# A minibinder for a PIN-domain protein from Bacteroidota

The target is a predicted PIN-domain nuclease from Bacteroidota, a potential toxin-antitoxin system component.

Target sequence: MILADENIHTHIVQFLRENGFEVVSITELNKGIKDEEVIQWALKNDYFLLTEDKDFGEWVFAHHVKDLSVLFLRYAFYEYEEIAEALVILLKSTQLKKPVFATLTPKKIRVRQL

Starting binder sequence: FRGIEALLREYSSLSDSEIKAKAEEFSISELETLISQLYAYFKYRLEQEGEVPVGVIGRAVKEARNVLERKRAEAAQ

Predicted structure:
């Protein structure tokens, strides 16, 4: 189960669902919620937090929110299709054991066990 | 994974159309095997090194999947 942060490109959410993944989208729920609430929602439901916001890295590593699993996307706006493909390859090829911090670019994926 | 590593090394210098042309040389069953091996190699690299160059693997999977779907459709006609 994946919790998509606000501003995640709609193509990415749609592509995940087309590939059989359950996604809850904050954008679709029309919610302006704070980072702390996003964190609590992901923790309560044991979601992967899908985000482009580096601030969640600070929550995990600097503020010791070590139970939060994050899929952190880094890509240029025009690379949205490529990053969606990378994300699906990661999720289909392995079962990530929570808690985990994954950094994805269109060319490289790095996974850090927390 | 020596065979997959050699294939990916070759593919890293190819265009998407050249990769597709290589995929066209495989049968349906060979494409199914290739895709499975690419996912297994991705998992292996991730488990061994904590990071993986997804770009070339992704291109290989995408073109193999596209060719596989077309060949399956042709076989069903």
């Amino acid at each position: 189960m994946i919790l998509a942060d606000e501003n995640i490109h709609t193509h990415i959410v749609q592509f995940l669902r087309e590939n059989g993944f359950e996604v809850v989208s904050i954008t679709e729920l029309n919610k302006g919620i704070k980072d702390e609430e996003v964190i609590q929602w992901a923790l309560k439901n044991d979601y992967f937090l899908l985000t482009e916001d580096k601030d969640f890295g600070e929550w995990v590593f600097a503020h010791h929110v070590k139970d939060l699993s994050v899929l952190f996307l880094r890509y240029a706006f025009y690379e949205y299709e490529e990053i969606a493909e990378a994300l699906v390859i990661l999720l289909k090829s392995t079962q990530l054991k929570k808690p985990v911090f994954a950094t994805l670019t269109p060319k490289k994926i790095r996974v850090r066990q927390l | 994974f020596r065979g997959i590593e050699a294939l990916l090394r070759e593919y890293s210098s190819l265009s998407d159309s050249e990769i597709k042309a290589k995929a066209e040389e495989f049968s349906i069953s060979e494409l199914e095997t290739l895709i499975s091996q690419l996912y297994a190699y991705f998992k292996y690299r991730l488990e061994q090194e904590g990071e993986v160059p997804v770009g070339v693997i992704g291109r290989a999977v995408k073109e193999a999947r596209n060719v596989l779907e077309r060949k399956r459709a042709e076989a069903a006609q």

Nothing here is measured experimentally: all structures and binding effects are computational predictions.

## The contacts around target Ile109 and Val111

Round 1: What do F42Y and E51K do to the starting binder, the initial reference?

Prediction: The modelled interaction gets much weaker, and both are dropped. In the reference, binder Phe42 lies against target Ile89, Leu90, Ser93 and Ile109, while binder Glu51 forms a salt bridge with target Arg110. The variant cannot be placed reliably on the target. A hydroxyl in a mostly nonpolar patch and a lysine facing an arginine are both plausible causes, but their effects cannot be separated.

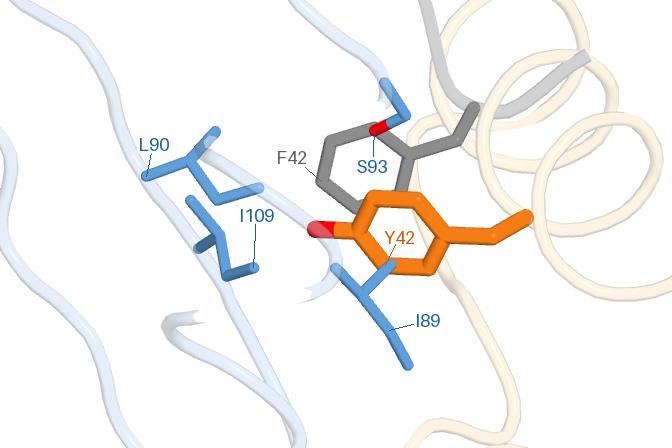
F42Y, with the old side chain gray, the new one orange, and target Ile89, Leu90, Ser93 and Ile109 blue. Only one of the repeated predictions is pictured each time, with dashes for its possible hydrogen bonds; only those that persist from model to model count as bonds in the text.

Round 2: How does V54E, at the start of binder helix 4, fare?

Prediction: It is expected to hurt greatly and is not kept. Binder Val54 nestles among target Ala86, Ile89, Lys107, Lys108 and Ile109, sharing a backbone hydrogen bond with Lys107. With glutamate, no dependable complex emerges. Despite the nearby lysines, this site probably buries a charge poorly.

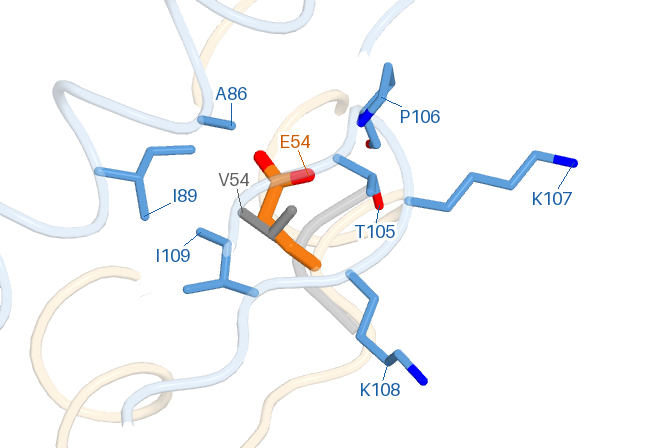
V54E amid target Ala86, Ile89 and Thr105 through Ile109.

Round 3: What about V54W at the same position?

Prediction: This variant underperforms in silico by a wide margin, so valine stays. Its placement is too uncertain to give contacts. Tryptophan is largely nonpolar, so the likely problem is its bulk in the space beside target Ala86 and Ile109.

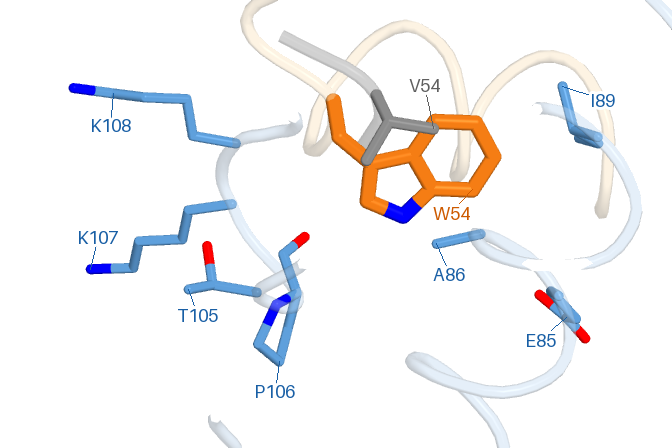
V54W with target Glu85, Ala86, Ile89 and Thr105 through Lys108.

Round 4: What follows from L46F in binder helix 3?

Prediction: The design is expected to be a weaker binder, and the reference stands. Binder Leu46 touches target Val111, and phenylalanine also reaches target Thr94. Binder Tyr39 and Lys43 gain contacts with target Ser93, as does binder Glu51 with target Lys108. These gains do not explain the decline; more contact need not mean a better design.

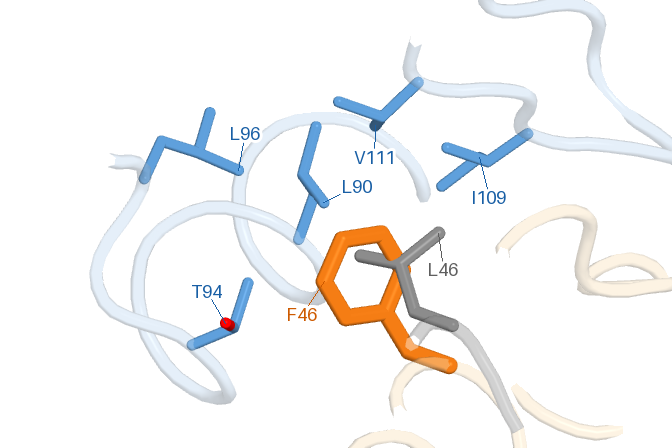
L46F beside target Leu90, Thr94, Leu96, Ile109 and Val111.

## The outer surface, helix contacts and paired strands

Round 5: How does S29E, earlier in helix 3, compare?

Prediction: The modelled interaction is about the same, and the substitution is not adopted. Neither serine nor glutamate makes lasting contact with the target, so the new charge probably has nothing to act on.

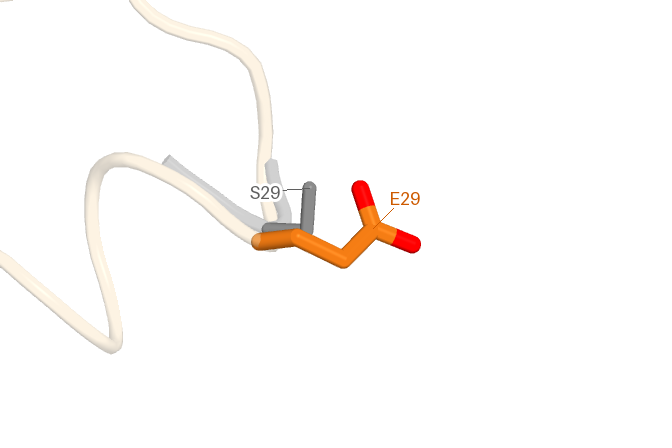
S29E, with no target residue near enough to draw.

Round 6: What is the effect of V54Q?

Prediction: It is expected to hurt, and valine is retained. Glutamine preserves the backbone bond to target Lys107 and adds a hydrogen bond to the backbone of target Pro106, but loses contact with target Ile89. A neutral, flexible side chain is tolerated better than glutamate or tryptophan, yet the site seems to prefer a compact, nonpolar one.

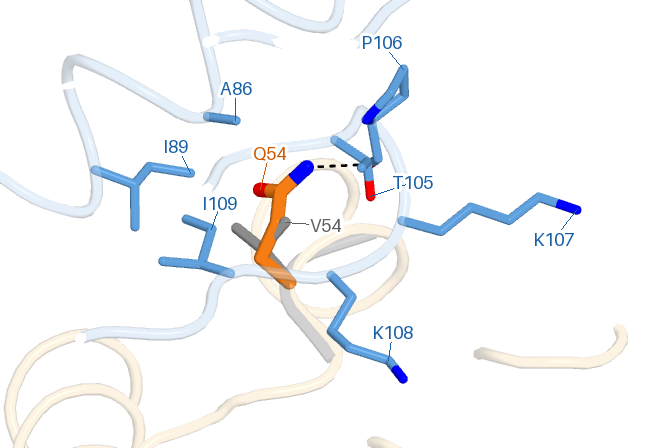
V54Q among target Ala86, Ile89 and Thr105 through Ile109.

Round 7: What does K43H do in helix 3?

Prediction: It performs much like the reference in silico and is left out. Binder Lys43 only grazes target Ser93 and Thr94, whereas histidine hydrogen-bonds to Thr94. Binder Leu46 also reaches that threonine, and binder Val61 takes over from Val54 against target Ile89. These changes may offset one another.

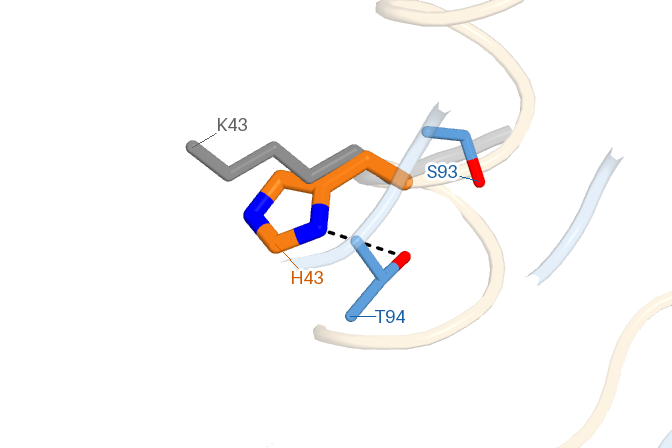
K43H next to target Ser93 and Thr94.

Round 8: How do Y39Q and E51D behave together?

Prediction: The design is expected to be a far weaker binder, and neither is kept. In the reference, binder Tyr39 rests on target Ile89 and Ser93, and binder Glu51 pairs with target Arg110. The variant has no trustworthy bound arrangement. Losing the aromatic ring, shortening the acid, or both could be responsible.

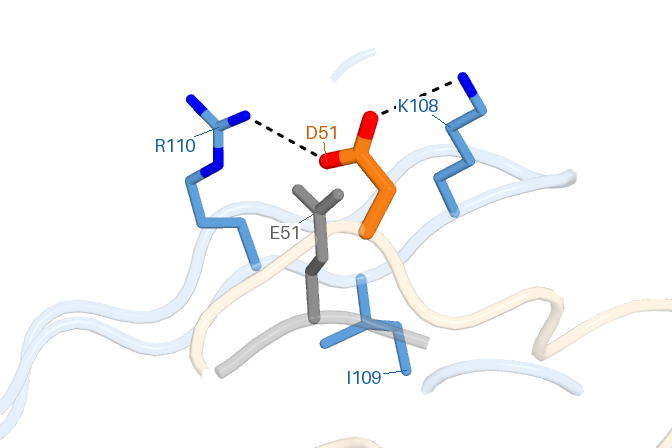
E51D facing target Lys108, Ile109 and Arg110.

Round 9: What comes of A6R in helix 1 with E30Q in helix 3?

Prediction: The pair is expected neither to help nor to hurt, so the reference is unchanged. Neither binder position steadily engages the target before or after, which probably explains why the shift in charge is tolerated.

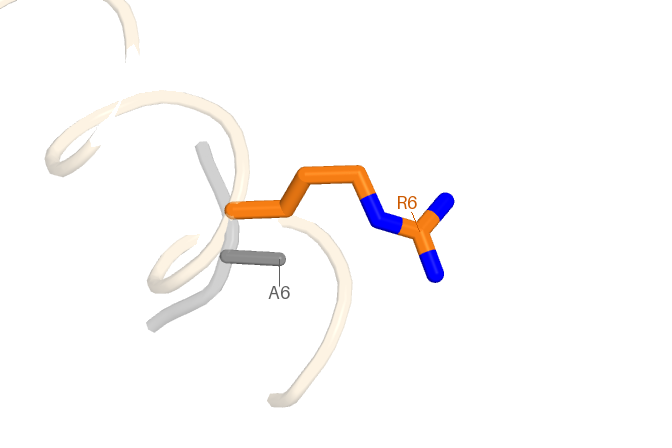
A6R, with no target residue within drawing range.

Round 10: And E51D combined with R65Y?

Prediction: The modelled interaction gets weaker, and both are discarded. Binder Asp51 keeps the salt bridge to target Arg110 and adds one to target Lys108, where its packing also shifts. Binder Arg65 brushes target Glu85, but tyrosine makes no stable contact, and binder Lys62 now pairs with that glutamate. The new salt bridges bring no net benefit, and neither substitution can be singled out.

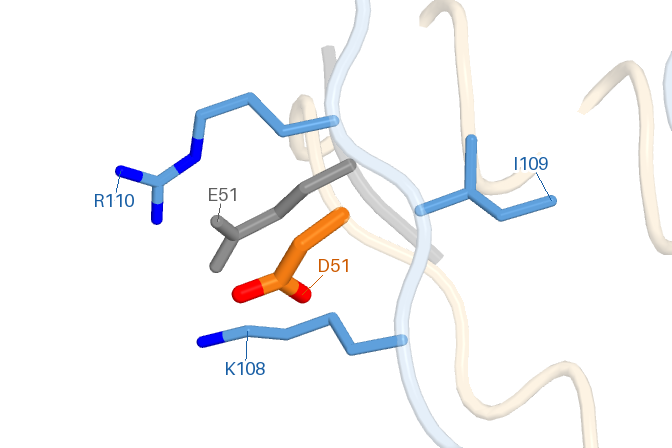
E51D alongside target Lys108, Ile109 and Arg110.

Round 11: What happens with P53N in the binder's short strand?

Prediction: It outperforms the reference in silico and takes its place. Proline and asparagine both merely skim target Lys107 and Lys108. Binder Val54 loses contact with target Ile89, and binder Gly55 loses its backbone bond to target Lys107. The contacts do not account for the gain, though removing proline may let the backbone settle differently.

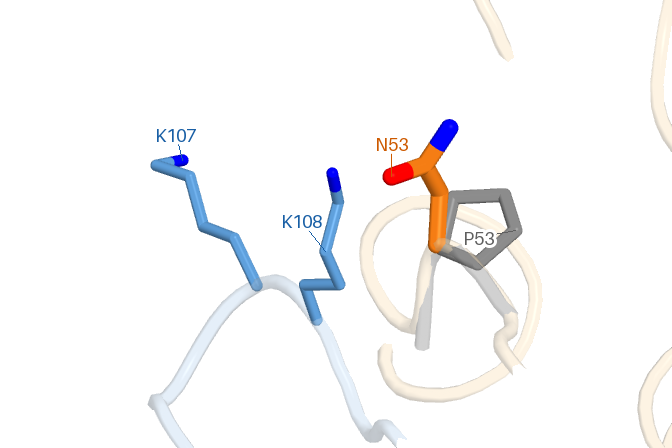
P53N near target Lys107 and Lys108.

## Binder helices 3 and 4 along the target helix

Round 12: How does K62P in helix 4 fare on top of P53N?

Prediction: It is expected to help and joins the reference. Both lysine and proline lie against target Glu85, and binder Leu46 gains contact with target Thr94. Proline usually strains a helix, so the reason is unclear; a small change in helix geometry is one possibility.

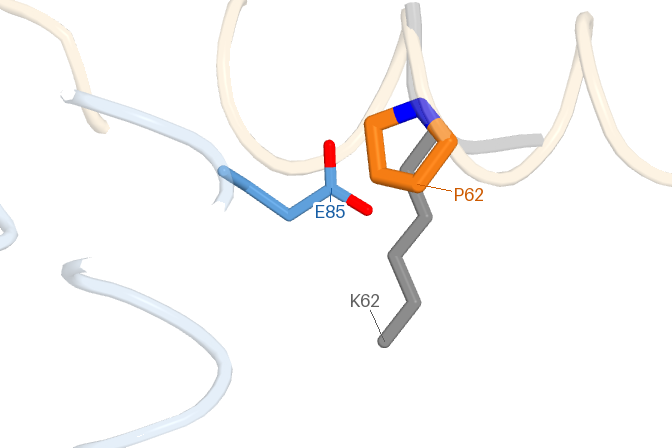
K62P beside target Glu85.

Round 13: What results from E30Q with V61A?

Prediction: The pair underperforms in silico and is set aside. Binder Val61 presses against target Ile89, which alanine hardly reaches, and binder Leu46 loses target Thr94. Binder position 30 has no lasting contact, and E30Q is part of the neutral pair in round 9, so the trimmed hydrophobic side chain is the likelier cause.

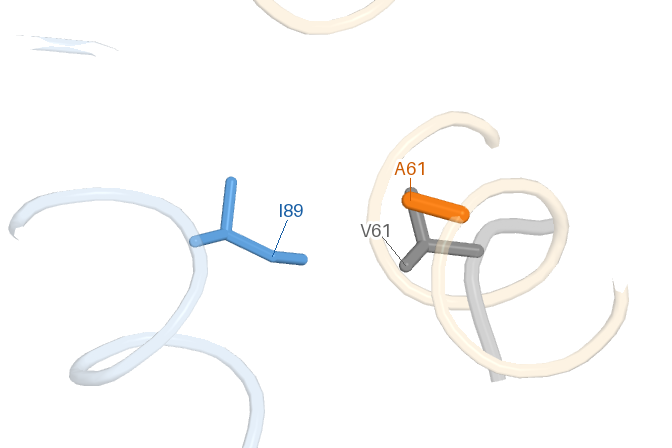
V61A opposite target Ile89.

Round 14: What does L46Q change?

Prediction: The modelled interaction gets weaker, so leucine remains. Binder Leu46 spans target Thr94 and Val111, while glutamine keeps only Val111. A salt bridge from binder Glu51 to target Lys108 also disappears. Together with L46F, this suggests that the site suits a medium-sized aliphatic side chain.

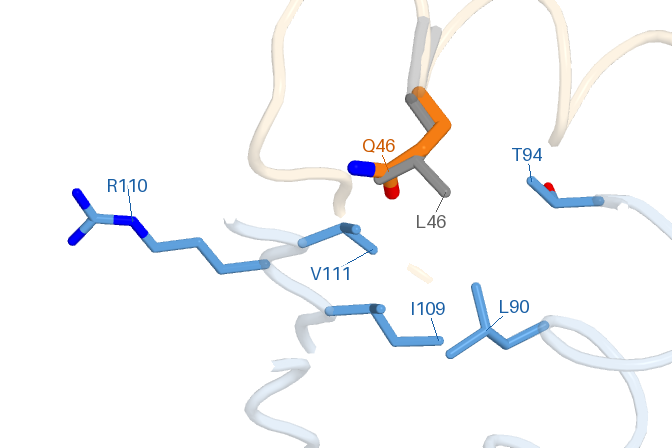
L46Q with target Leu90, Thr94, Ile109, Arg110 and Val111.

Round 15: How do V61L and P62V compare with the reference?

Prediction: Together they are expected to hurt, and neither is carried forward. Binder positions 61 and 62 still meet target Ile89 and Glu85, respectively, while contact with target Thr94 passes from binder Leu46 to binder Lys43. Such similar contacts leave the decline unexplained.

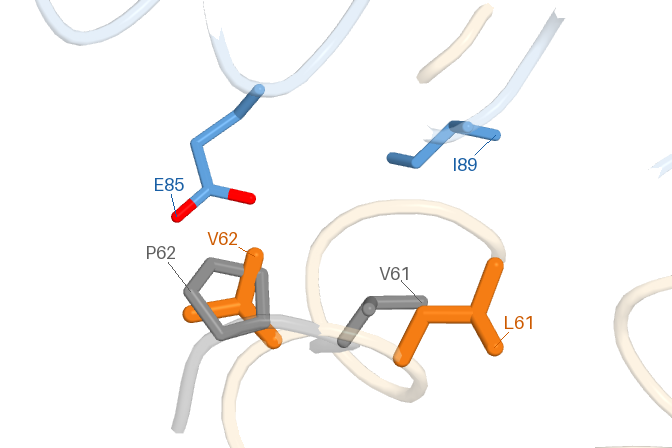
V61L and P62V against target Glu85 and Ile89.

Round 16: What about G58V with P62M?

Prediction: The design is expected to be a much stronger binder and becomes the reference. Binder Gly58 scarcely meets target Glu85 and Ile89, whereas valine sits against target Glu82, Glu85 and Ala86. Binder Met62 reaches target Glu81 and Glu82 as well as Glu85. Binder Val61 gains target Glu85 and binder Arg65 gains target Phe15, although binder Tyr39, Leu46 and Val54 lose target Ser93, Thr94 and Ala86, respectively.

The larger side chains probably fill space between the helices, covering the alanine and the glutamates' nonpolar stems. Replacing glycine and proline may also steady helix 4. Neither substitution is tested alone, so the credit belongs to the pair.

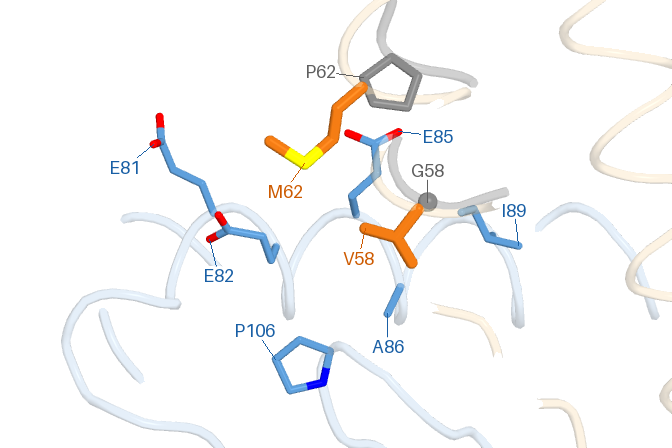
G58V and P62M with target Glu81, Glu82, Glu85, Ala86, Ile89 and Pro106.

Round 17: What does F42W do in helix 3?

Prediction: The modelled interaction gets far weaker, and phenylalanine is kept. Tryptophan still touches target Leu90, Ile89 and Ile109, and trades packing against target Ser93 for a hydrogen bond. Binder Glu51 gains target Lys108, while binder Arg65 loses target Phe15. The larger ring may disturb how the binder sits, but the contacts alone do not explain so large a drop.

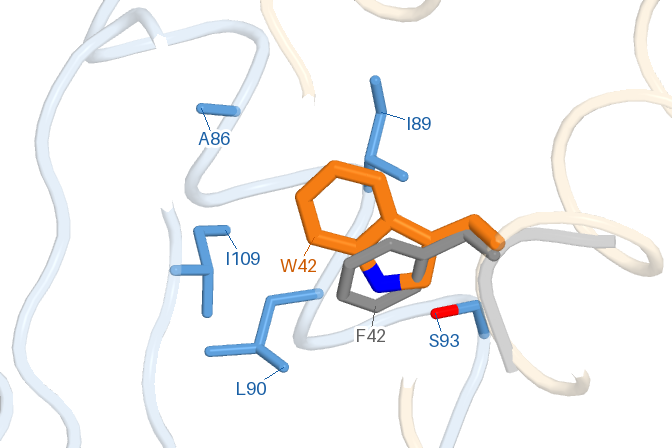
F42W among target Ala86, Ile89, Leu90, Ser93 and Ile109.

## The whole interface

The best design comes from round 16 and carries P53N, G58V and K62M relative to the start. It is expected to be a far stronger binder than the starting design, and its interface is modelled with confidence.

Final binder sequence: FRGIEALLREYSSLSDSEIKAKAEEFSISELETLISQLYAYFKYRLEQEGEVNVGVIVRAVMEARNVLERKRAEAAQ

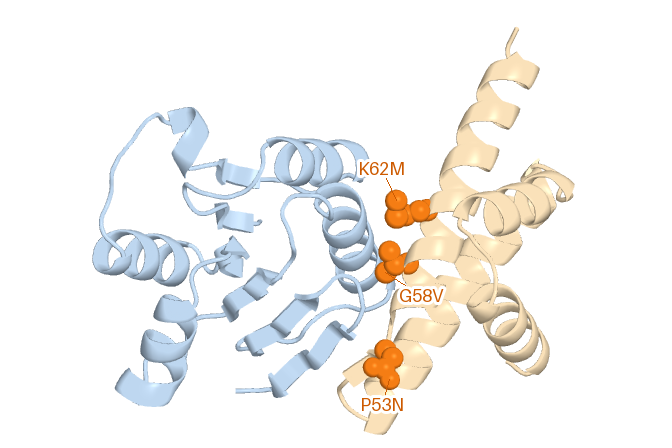
The final complex, with the target pale blue, the binder pale orange, and side chains that differ from the start as orange spheres.

The predictions favor a closely fitted hydrophobic core: binder Phe42 against target Ile89, Leu90 and Ile109, binder Leu46 on target Val111, and compact binder Val54 beside target Ile109. Binder Tyr39 and Val61 also cover target Ile89, though both are varied only in pairs. Alongside, binder Gly50, Val52, Val54 and Gly55 make backbone hydrogen bonds with target Val111, Ile109 and Lys107. Here the favored binder has glutamate at 51, facing target Arg110, and asparagine rather than proline at 53.

On helix 4, the predictions favor nonpolar side chains that reach the target helix from Glu81 to Ala86, as binder Val58 and Met62 do together, with binder Arg65 meeting target Phe15 and Glu85. They disfavor a larger ring at binder position 42, aromatic or polar replacements at 46, and charge, polarity or bulk at 54, even where the substitution adds a contact or a hydrogen bond.